The target is UPF0342 protein BR63_02195 from Clostridia, in a sequence that may cover just one domain of it. The site is a mostly helical surface with some neighbouring loop, and the binder is an antibody Fv.

Target sequence: MVYDKAHELAKALRFSPEYRQFKEAKEKISRNPESQKILEDFHKKQLEIQTMQMLGKEIPPEKMREYEKMSEILNYHPSVREFLQAEYKIAQMFADIQKILAEALDLELPKNE

Starting design: VH: QVQLQESGPGLVAPSQSLSITCTVSGFSLVVASVNWVRQPPGKGLEWLGMIYWNGITGYNSALKSRLSISKDNSKSQVFLKMNSLHTDDTARYYCARLLLSELRYWGQGTTLTVSS VL: DIVLTQSPASLSASVGETVTITCRASGNINSYLAWYQQKQGKSPQLLVYYASNLADGVPSRFSGSGSGTQYSLKINSLQPEDFGSYYCQHHNGFSRTFGGGTKLEIK

Predicted structure:
């Protein structure tokens, strides 16, 4: 019963416009090694900063400068920017689903502070 | 050319809620972070909060219980919401883009008056 | 929980003078301090970041210095366009704090 509903949810996600956009954007990047490298390097910088945020640590200005210089380069790489936008939408959907489940079970979610 | 523009209701009664929209152009919210700052008439700057590119938010601790910042990347909009308004919330409200760890681009600001 | 104390709160000076504005932090901020200028009726603009680096387009007559808990903004050879308010600002990745401001008036 529960796992049948979970599989139905997974199917709905696979047919969502958000997932289709993500897959299409991913395929565009896979055809361009320069775009793949830019995205990979950009994700590493995002992860460094996100980890510091999750640990409650200060973000050194040098790390922010490096990230933000890379983000300016994305103005010249729209396929990477489109992928990041589609990726954000998928992550947002997952967060919304987690919130729905937590509220249904009266679970507390970690507060964003 | 980076631009930010705030829009809000102008005049609101006490105890009501505020919603101000920051519309941006020349950069993408999917990779950029935006801050909110206000300035009461004749007074200094007060940081309200921010939203990072990944949706994580931070708030001024004194105002945190009344504030909510959100965004819509596809519309290039950032939203500031504040509940339970007081006359002390009368101020000019700015949004600003974080770049190289500093607030390097600011909107012109929008004035909110909280009065009955 | 860092508090920034700016002094003086207001300052009058003549064109050509050199002025210094100070900002004291309630604890060590490791040079994560910026200075913003706000001209009458305008939005704030970044002058100095990381205590001593000039933002692009800022005249070299502006300089920032300091470390630990004590920081200064110096304006050499004051020009008529320099009047307005100046704010120091600290951040730690979670929040930002502005000093109370210094109003600079030209005699």
């Amino acid at each position: 019963m529960v796992y049948d509903k979970a599989h139905e949810l997974a199917k709905a996600l696979r047919f969502s416009p958000e997932y289709r956009q993500f897959k299409e954007a991913k395929e565009k990047i896979s055809r361009n090694p320069e775009s793949q490298k830019i995205l990979e390097d950009f994700h590493k910088k995002q992860l460094e900063i996100q980890t510091m945020q999750m640990l409650g640590k200060e973000i050194p200005p040098e790390k922010m400068r490096e990230y933000e210089k890379m983000s300016e380069i994305l103005n010249y790489h729209p396929s990477v920017r489109e992928f990041l936008q589609a990726e954000y939408k998928i992550a947002q959907m997952f967060a919304d689903i987690q919130k729905i489940l937590a509220e249904a079970l009266d679970l507390e979610l970690p507060k964003n502070e | 050319q980076v631009q930010l523009q705030e829009s809000g209701p102008g005049l609101v009664a006490p105890s009501q809620s505020l919603s101000i929209t920051c519309t941006v152009s020349g950069f993408s919210l999917v990779v950029a972070s935006v801050n909110w700052v206000r300035q009461p008439p004749g007074k200094g700057l007060e940081w309200l909060g921010m939203i990072y590119w990944n949706g994580i938010t931070g708030y001024n601790s004194a105002l945190k219980s009344r504030l909510s910042i959100s965004k819509d990347n596809s519309k290039s909009q950032v939203f500031l919401k504040m509940n339970s308004l007081h006359t002390d919330d009368t101020a000019r409200y700015y949004c600003a883009r974080l770049l190289l760890s500093e607030l390097r681009y600011w909107g012109q600001g929008t004035t909110l008056t909280v009065s009955s | 929980d860092i508090v920034l104390t700016q002094s003086p709160a207001s300052l009058s000076a003549s064109v050509g003078e050199t002025v210094t504005i100070t900002c004291r932090a309630s604890g060590n901020i490791n040079s994560y301090l910026a200075w913003y200028q706000q001209k009458q009726g305008k939005s704030p603009q970044l002058l100095v970041y990381y205590a001593s680096n000039l933002a692009d387009g800022v005249p070299s007559r502006f300089s920032g210095s300091g470390s630990g808990t004590q920081y200064s903004l110096k304006i050499n050879s004051l020009q008529p366009e320099d009047f307005g308010s100046y704010y120091c600002q600290h951040h730690n990745g979670f929040s930002r704090t502005f000093g109370g401001g210094t109003k600079l008036e030209i005699k």

Antibody residues carry a VH or VL label, and unlabelled ones belong to the target. Numbering runs sequentially along each chain, not by an antibody scheme. No experiment backs the structures or binding outcomes here; all are computed. At each step, a script mutates the working design, the best one so far.

Problem: What does VH A32N do in CDR-H1, where the alanine has no steady target contact?

Solution: Predicted binding is reduced, and the model cannot place the antibody confidently. The larger, polar asparagine may fit this spot poorly, but no contact explains the result. The alanine stays.

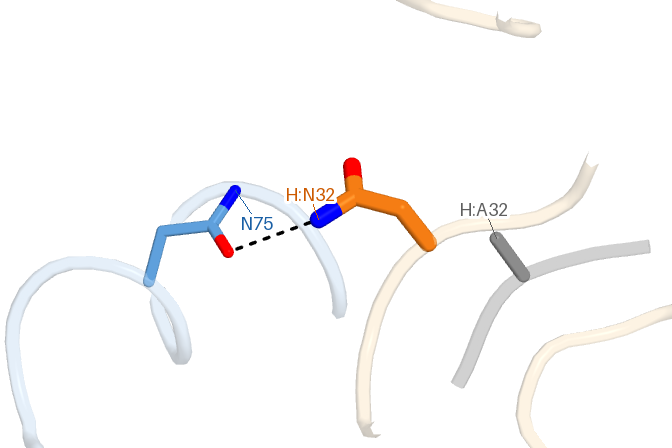
VH A32N near target N75, with the old side chain in gray, the new one in orange and target residues in blue. Here and below, any dashes link polar atoms that lie close in one sampled model; some don't hold up in repeat predictions, and the text doesn't count them.

Problem: VH V31 rests against F42 and S71, and its backbone hydrogen-bonds to Y67. How does VH V31T fare?

Solution: Predicted binding is improved, and this becomes the working design. Threonine keeps the F42 and Y67 contacts and adds a hydrogen bond to S71. Its valine-like shape with a hydroxyl probably suits this partly polar patch. Nearby, VH V30 trades Q85 for Y88, while VH L98 meets E68.

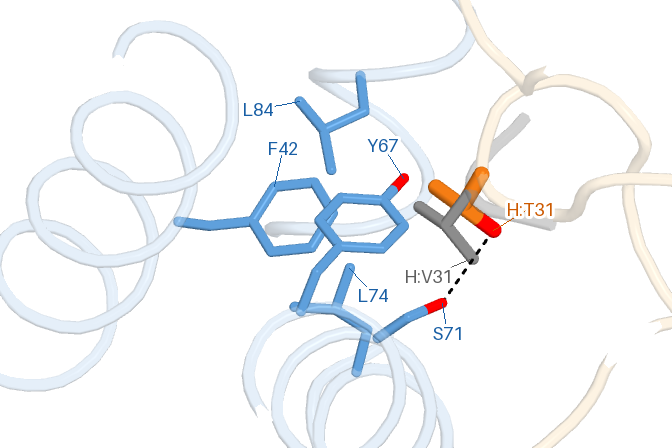
VH V31T with target F42, Y67, S71, L74 and L84.

Problem: VL F94 in CDR-L3 lies against G56 and K57 in the starting design, but now has no steady partner. What comes of VL F94S?

Solution: The variant is expected to be a stronger binder and is carried forward. Serine only grazes K57, E58 and I59, so the benefit may come from removing an idle hydrophobic ring beside a charged loop. VH T31 loses its hydrogen bond to S71, suggesting that bond is dispensable.

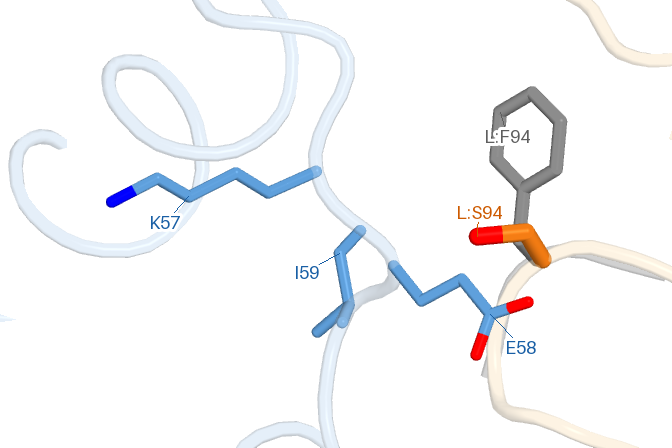
VL F94S with target K57, E58 and I59.

Problem: VH Y52 touches I59 and M64, while VH A32 and VH L103 have no steady target contacts. What happens with VH A32N, VH Y52F and VH L103G together?

Solution: Predicted binding is greatly reduced, so the set is dropped. VH N32 reaches E68 and VH F52 keeps only M64. The antibody shifts, losing the VH R97 salt bridge to E72 and the VH T31 backbone bond to Y67. The asparagine is suspect after its earlier showing, but the blame cannot be divided.

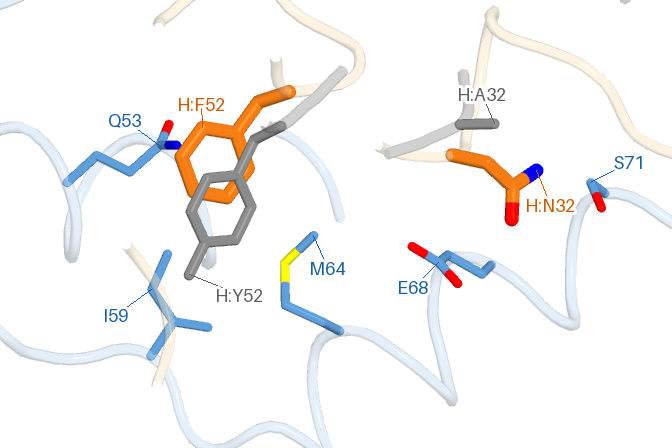
VH Y52F and VH A32N with target Q53, I59, M64, E68 and S71.

Problem: What about VH Y52F, VH L99V and VH S101Y? Besides the VH Y52 contacts with I59 and M64, VH L99 leans on E72, and VH S101 hydrogen-bonds to the P61 backbone and, through its own backbone, to E68.

Solution: This is expected to be a much weaker binder, with no reliable placement, and is discarded. Tyrosine may be too bulky for the serine's close approach to the target, though no mutation is isolated here.

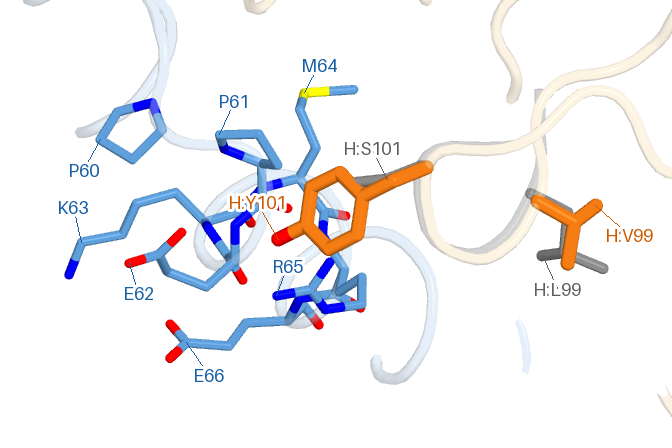
VH S101Y and VH L99V, overlaid on the earlier design's pose, with target residues P60 through E66.

Problem: VH S33 makes no lasting contact with the target. What is the effect of VH S33H?

Solution: Predicted binding is sharply reduced, and the docking becomes uncertain. A histidine ring may be hard to accommodate among these particular neighbours. The working design stays as it is.

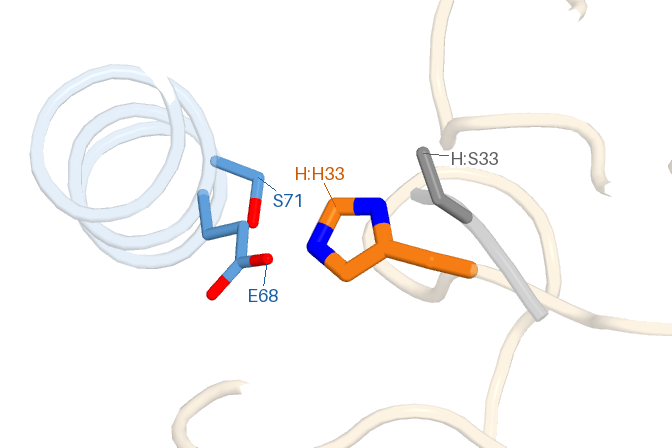
VH S33H with target E68 and S71.

Problem: In CDR-H3, VH L100 lies against R65 and K69, with a backbone hydrogen bond to E68. How does VH L100V compare?

Solution: Valine is expected to make a weaker binder and is not kept. It retains R65 but loses K69 and the E68 bond. Arginine and lysine have long hydrocarbon stems, and leucine's extra length probably lets it cover both.

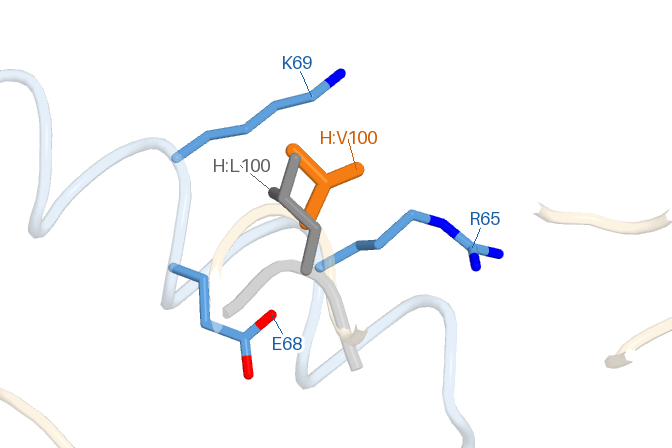
VH L100V with target R65, E68 and K69.

Problem: VH V30 touches L84, Q85 and Y88; VH W53 covers Q46, I49, M64 and Y67; VL Y32 rests on P61 and hydrogen-bonds to E62. What follows from VH V30T, VH W53I and VL Y32F?

Solution: Predicted binding is greatly reduced, no dependable pose emerges, and the trio is rejected. Losing tryptophan's broad ring is a plausible cause, but the other two mutations could contribute.

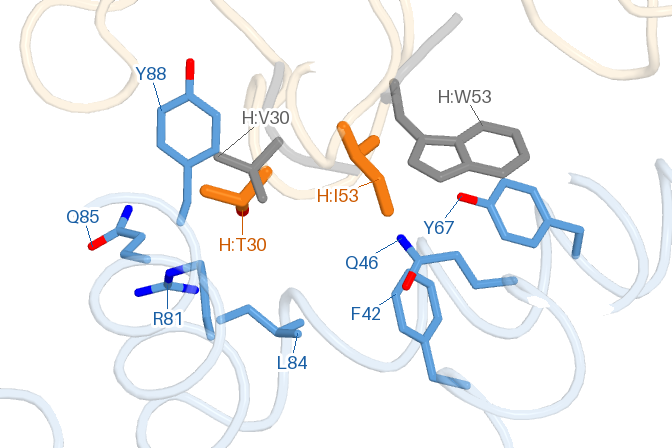
VH W53I and VH V30T with target F42, Q46, Y67, R81, L84, Q85 and Y88.

Problem: VH L98 sits against E68. What does VH L98E do there?

Solution: The result is expected to be a far weaker binder, which the model cannot dock with confidence. A new negative charge beside E68 would probably be repelled by it. Leucine remains.

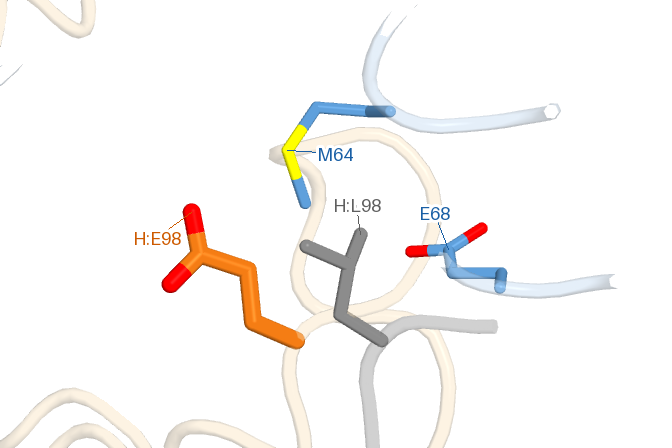
VH L98E with target M64 and E68.

Problem: How does VH L100N fare in place of the leucine that spans R65 and K69 and bonds through its backbone to E68?

Solution: Predicted binding is reduced, so the mutation is set aside. Asparagine keeps R65 and the E68 bond but misses K69, and VH L99 slips off E72. Since the backbone bond survives this time, lost hydrophobic coverage looks like the weakness shared with valine.

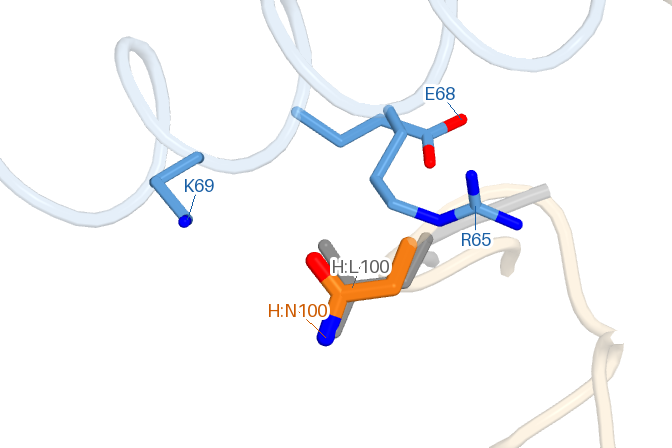
VH L100N with target R65, E68 and K69.

Problem: VL N92 touches and hydrogen-bonds to E58, VH W53 covers Q46, I49, M64 and Y67, and VL Y32 meets P61 and E62. What happens with VH W53I, VL Y32F and VL N92F?

Solution: Predicted binding is again much reduced, with no trustworthy pose, and nothing is kept. The set removes a large ring and the side-chain groups that can bond to E58 and E62. Which loss matters most is unresolved.

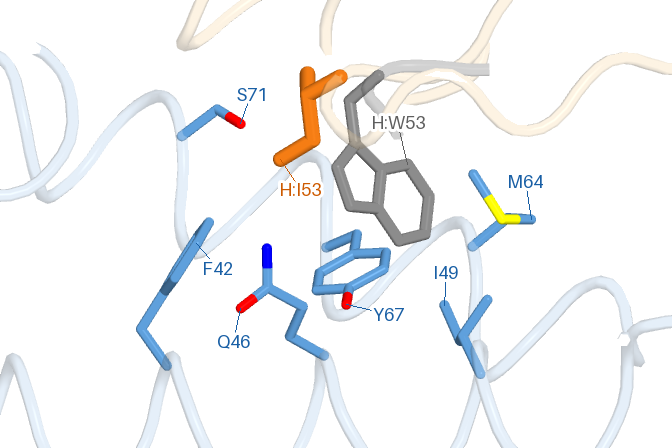
VH W53I with target F42, Q46, I49, M64, Y67 and S71.

Problem: VH S33 has no steady partner, VH Y52 touches I59 and M64, and VH I56 leans on Q53. What do VH S33H, VH Y52F and VH I56N do together?

Solution: Predicted binding is improved, and all three enter the working design. VH H33 nestles against M64, Y67 and E68, VH F52 keeps I59 and M64, and VH N56 adds a hydrogen bond to Q53, amide to amide. VH W53 also reaches Q50.

Histidine alone was strongly disfavored, so its surroundings seem to matter. Perhaps removing the tyrosine hydroxyl makes room for it, but the credit belongs to the combination.

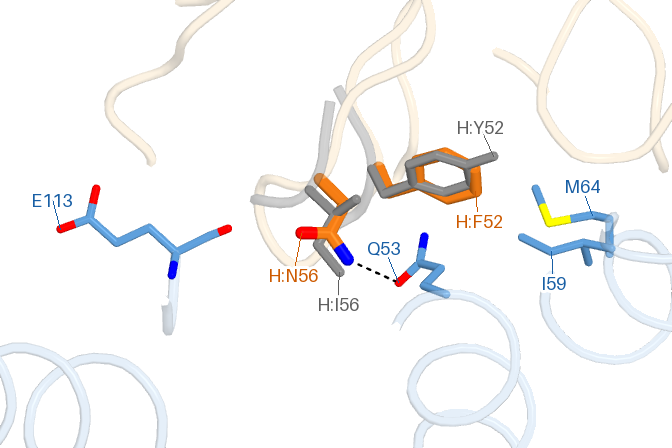
VH Y52F and VH I56N with target Q53, I59, M64 and E113.

Problem: VH L100 now touches R65, E68 and K69, still with its backbone bond to E68. What does VH L100H bring?

Solution: A much weaker binder is expected, and leucine stays. Histidine keeps the backbone bond but leaves R65 and K69 to touch and hydrogen-bond to E72, while VH R97 loses its salt bridge there. The new bond probably cannot repay those losses. Every replacement tried at this position gives up K69.

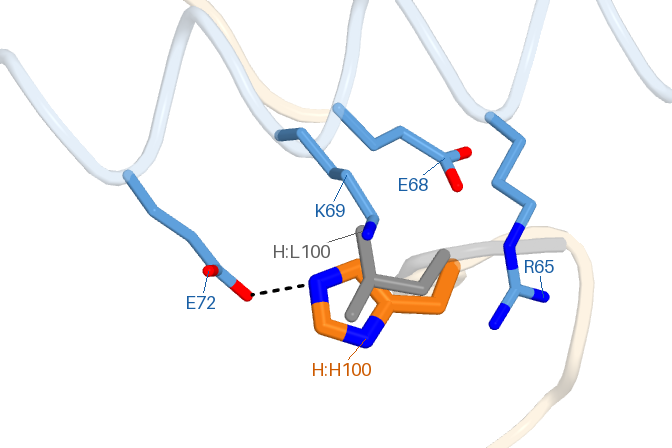
VH L100H with target R65, E68, K69 and E72.

Problem: VL Y32 rests on P61 and hydrogen-bonds to E62. What is the result of VL Y32N?

Solution: Predicted binding is essentially unchanged, and the working design keeps its tyrosine. Asparagine holds P61 without the E62 bond, while VH S101 gains contact with R65 and VL N92 with E58. Neither the ring nor its hydrogen bond appears essential.

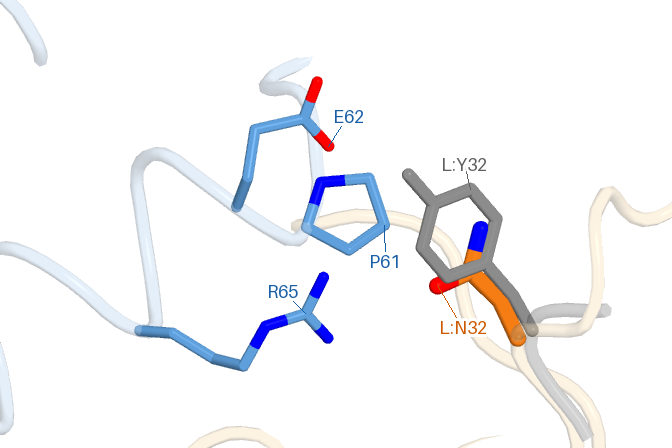
VL Y32N with target P61, E62 and R65.

Problem: VH L99 lies against E72. How does the design respond to VH L99G?

Solution: Predicted binding is greatly reduced, the placement is uncertain, and the mutation is dropped. Glycine removes the side chain and adds backbone freedom, which may loosen CDR-H3 where it grips the helix.

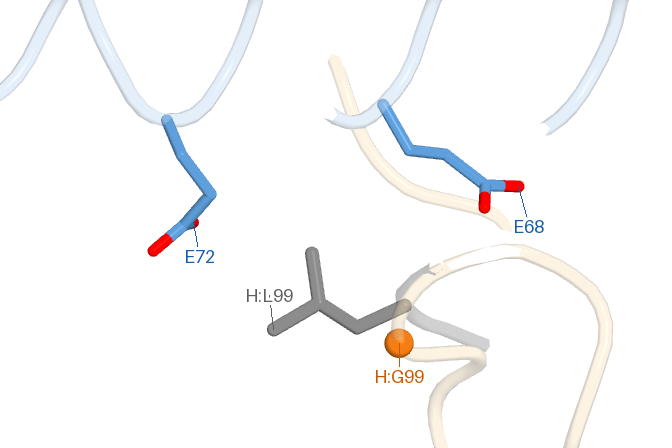
VH L99G, overlaid on the earlier design's pose, with target E68 and E72.

Problem: VL R96 in CDR-L3 has no steady target contact. What does VL R96Y do?

Solution: Predicted binding is about the same, so arginine stays. Tyrosine finds no steady partner either, which probably explains the tolerance. Small shifts elsewhere, including a new backbone bond between VL N92 and I59, bring no clear net gain.

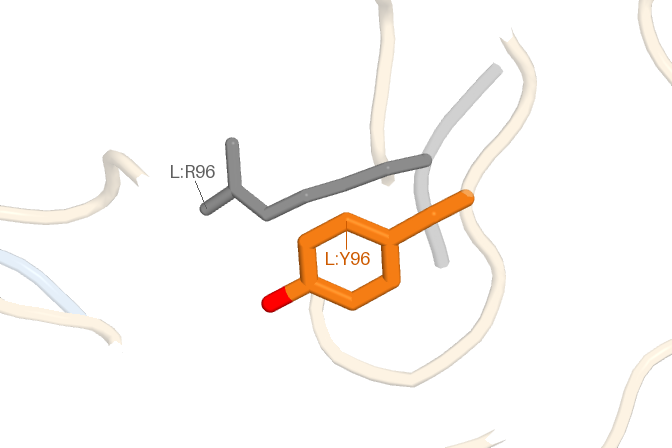
VL R96Y, with no target residue close enough to draw.

Problem: VH T31 touches F42 and bonds through its backbone to Y67, VH N56 hydrogen-bonds to Q53, and VL G93 just brushes I59, P61 and M64. What comes of VH T31S, VH N56Q and VL G93I?

Solution: This variant is expected to be a far weaker binder, lacks a convincing pose, and is rejected. Serine drops a methyl group, glutamine lengthens the amide's reach, and isoleucine adds bulk close to the target. Any of these could disturb the fit.

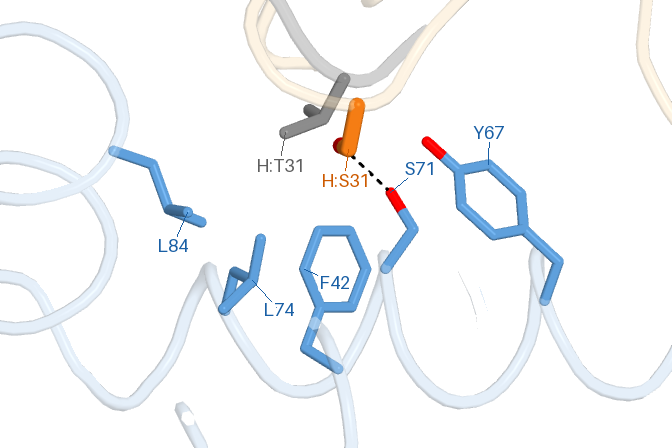
VH T31S with target F42, Y67, S71, L74 and L84.

Problem: VH T31 meets F42 and Y67, VH F52 touches I59 and M64, and VL Y32 meets P61 and E62. What about VH T31V, VH F52Y and VL Y32F?

Solution: Predicted binding is sharply reduced, the model finds no secure placement, and the set is discarded. It restores the histidine and tyrosine pairing seen with VH S33H alone. That fits the crowding idea, though the accompanying mutations prevent a clean test.

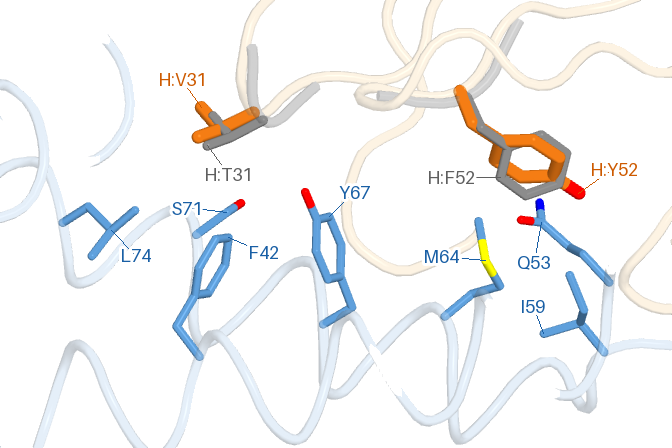
VH T31V and VH F52Y, overlaid on the earlier design's pose, with target F42, Q53, I59, M64, Y67, S71 and L74.

The best design overall carries VH V31T, VH S33H, VH Y52F, VH I56N and VL F94S. Its predicted binding is much improved over the start, with moderate confidence in the modelled interface.

Final design: VH: QVQLQESGPGLVAPSQSLSITCTVSGFSLVTAHVNWVRQPPGKGLEWLGMIFWNGNTGYNSALKSRLSISKDNSKSQVFLKMNSLHTDDTARYYCARLLLSELRYWGQGTTLTVSS VL: DIVLTQSPASLSASVGETVTITCRASGNINSYLAWYQQKQGKSPQLLVYYASNLADGVPSRFSGSGSGTQYSLKINSLQPEDFGSYYCQHHNGSSRTFGGGTKLEIK

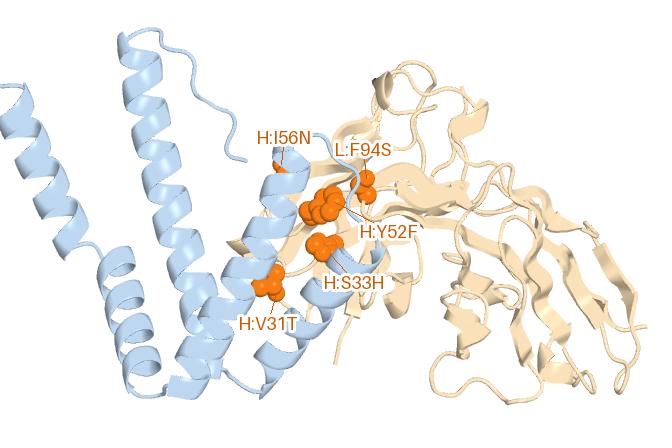
The final complex, with the target in pale blue, the binder in pale orange and side chains that differ from the start as orange spheres.

So what does this target want? The predictions favor an interface carried mainly by VH. In CDR-H3, they favor leucines at VH 98, 99 and 100 against E68, E72, R65 and K69, even though those target residues are charged. VH R97 supplies a salt bridge to E72, and the backbones of VH L100 and the small VH S101 bond to E68.

In the other VH loops, they favor threonine at VH 31 beside F42 and Y67, and a combination of histidine at VH 33, phenylalanine at VH 52 and asparagine at VH 56, which puts rings against M64 and an amide against Q53. The broad VH W53 ring covers Q46, I49, Q50 and Y67, although it is never tested alone. On the light chain, serine is preferred to phenylalanine at VL 94, while VL 32 tolerates asparagine and VL 96 tolerates tyrosine.

The predictions argue against an acid at VH 98, glycine at VH 99, shorter or polar residues at VH 100, asparagine at VH 32, and histidine at VH 33 without its accompanying mutations.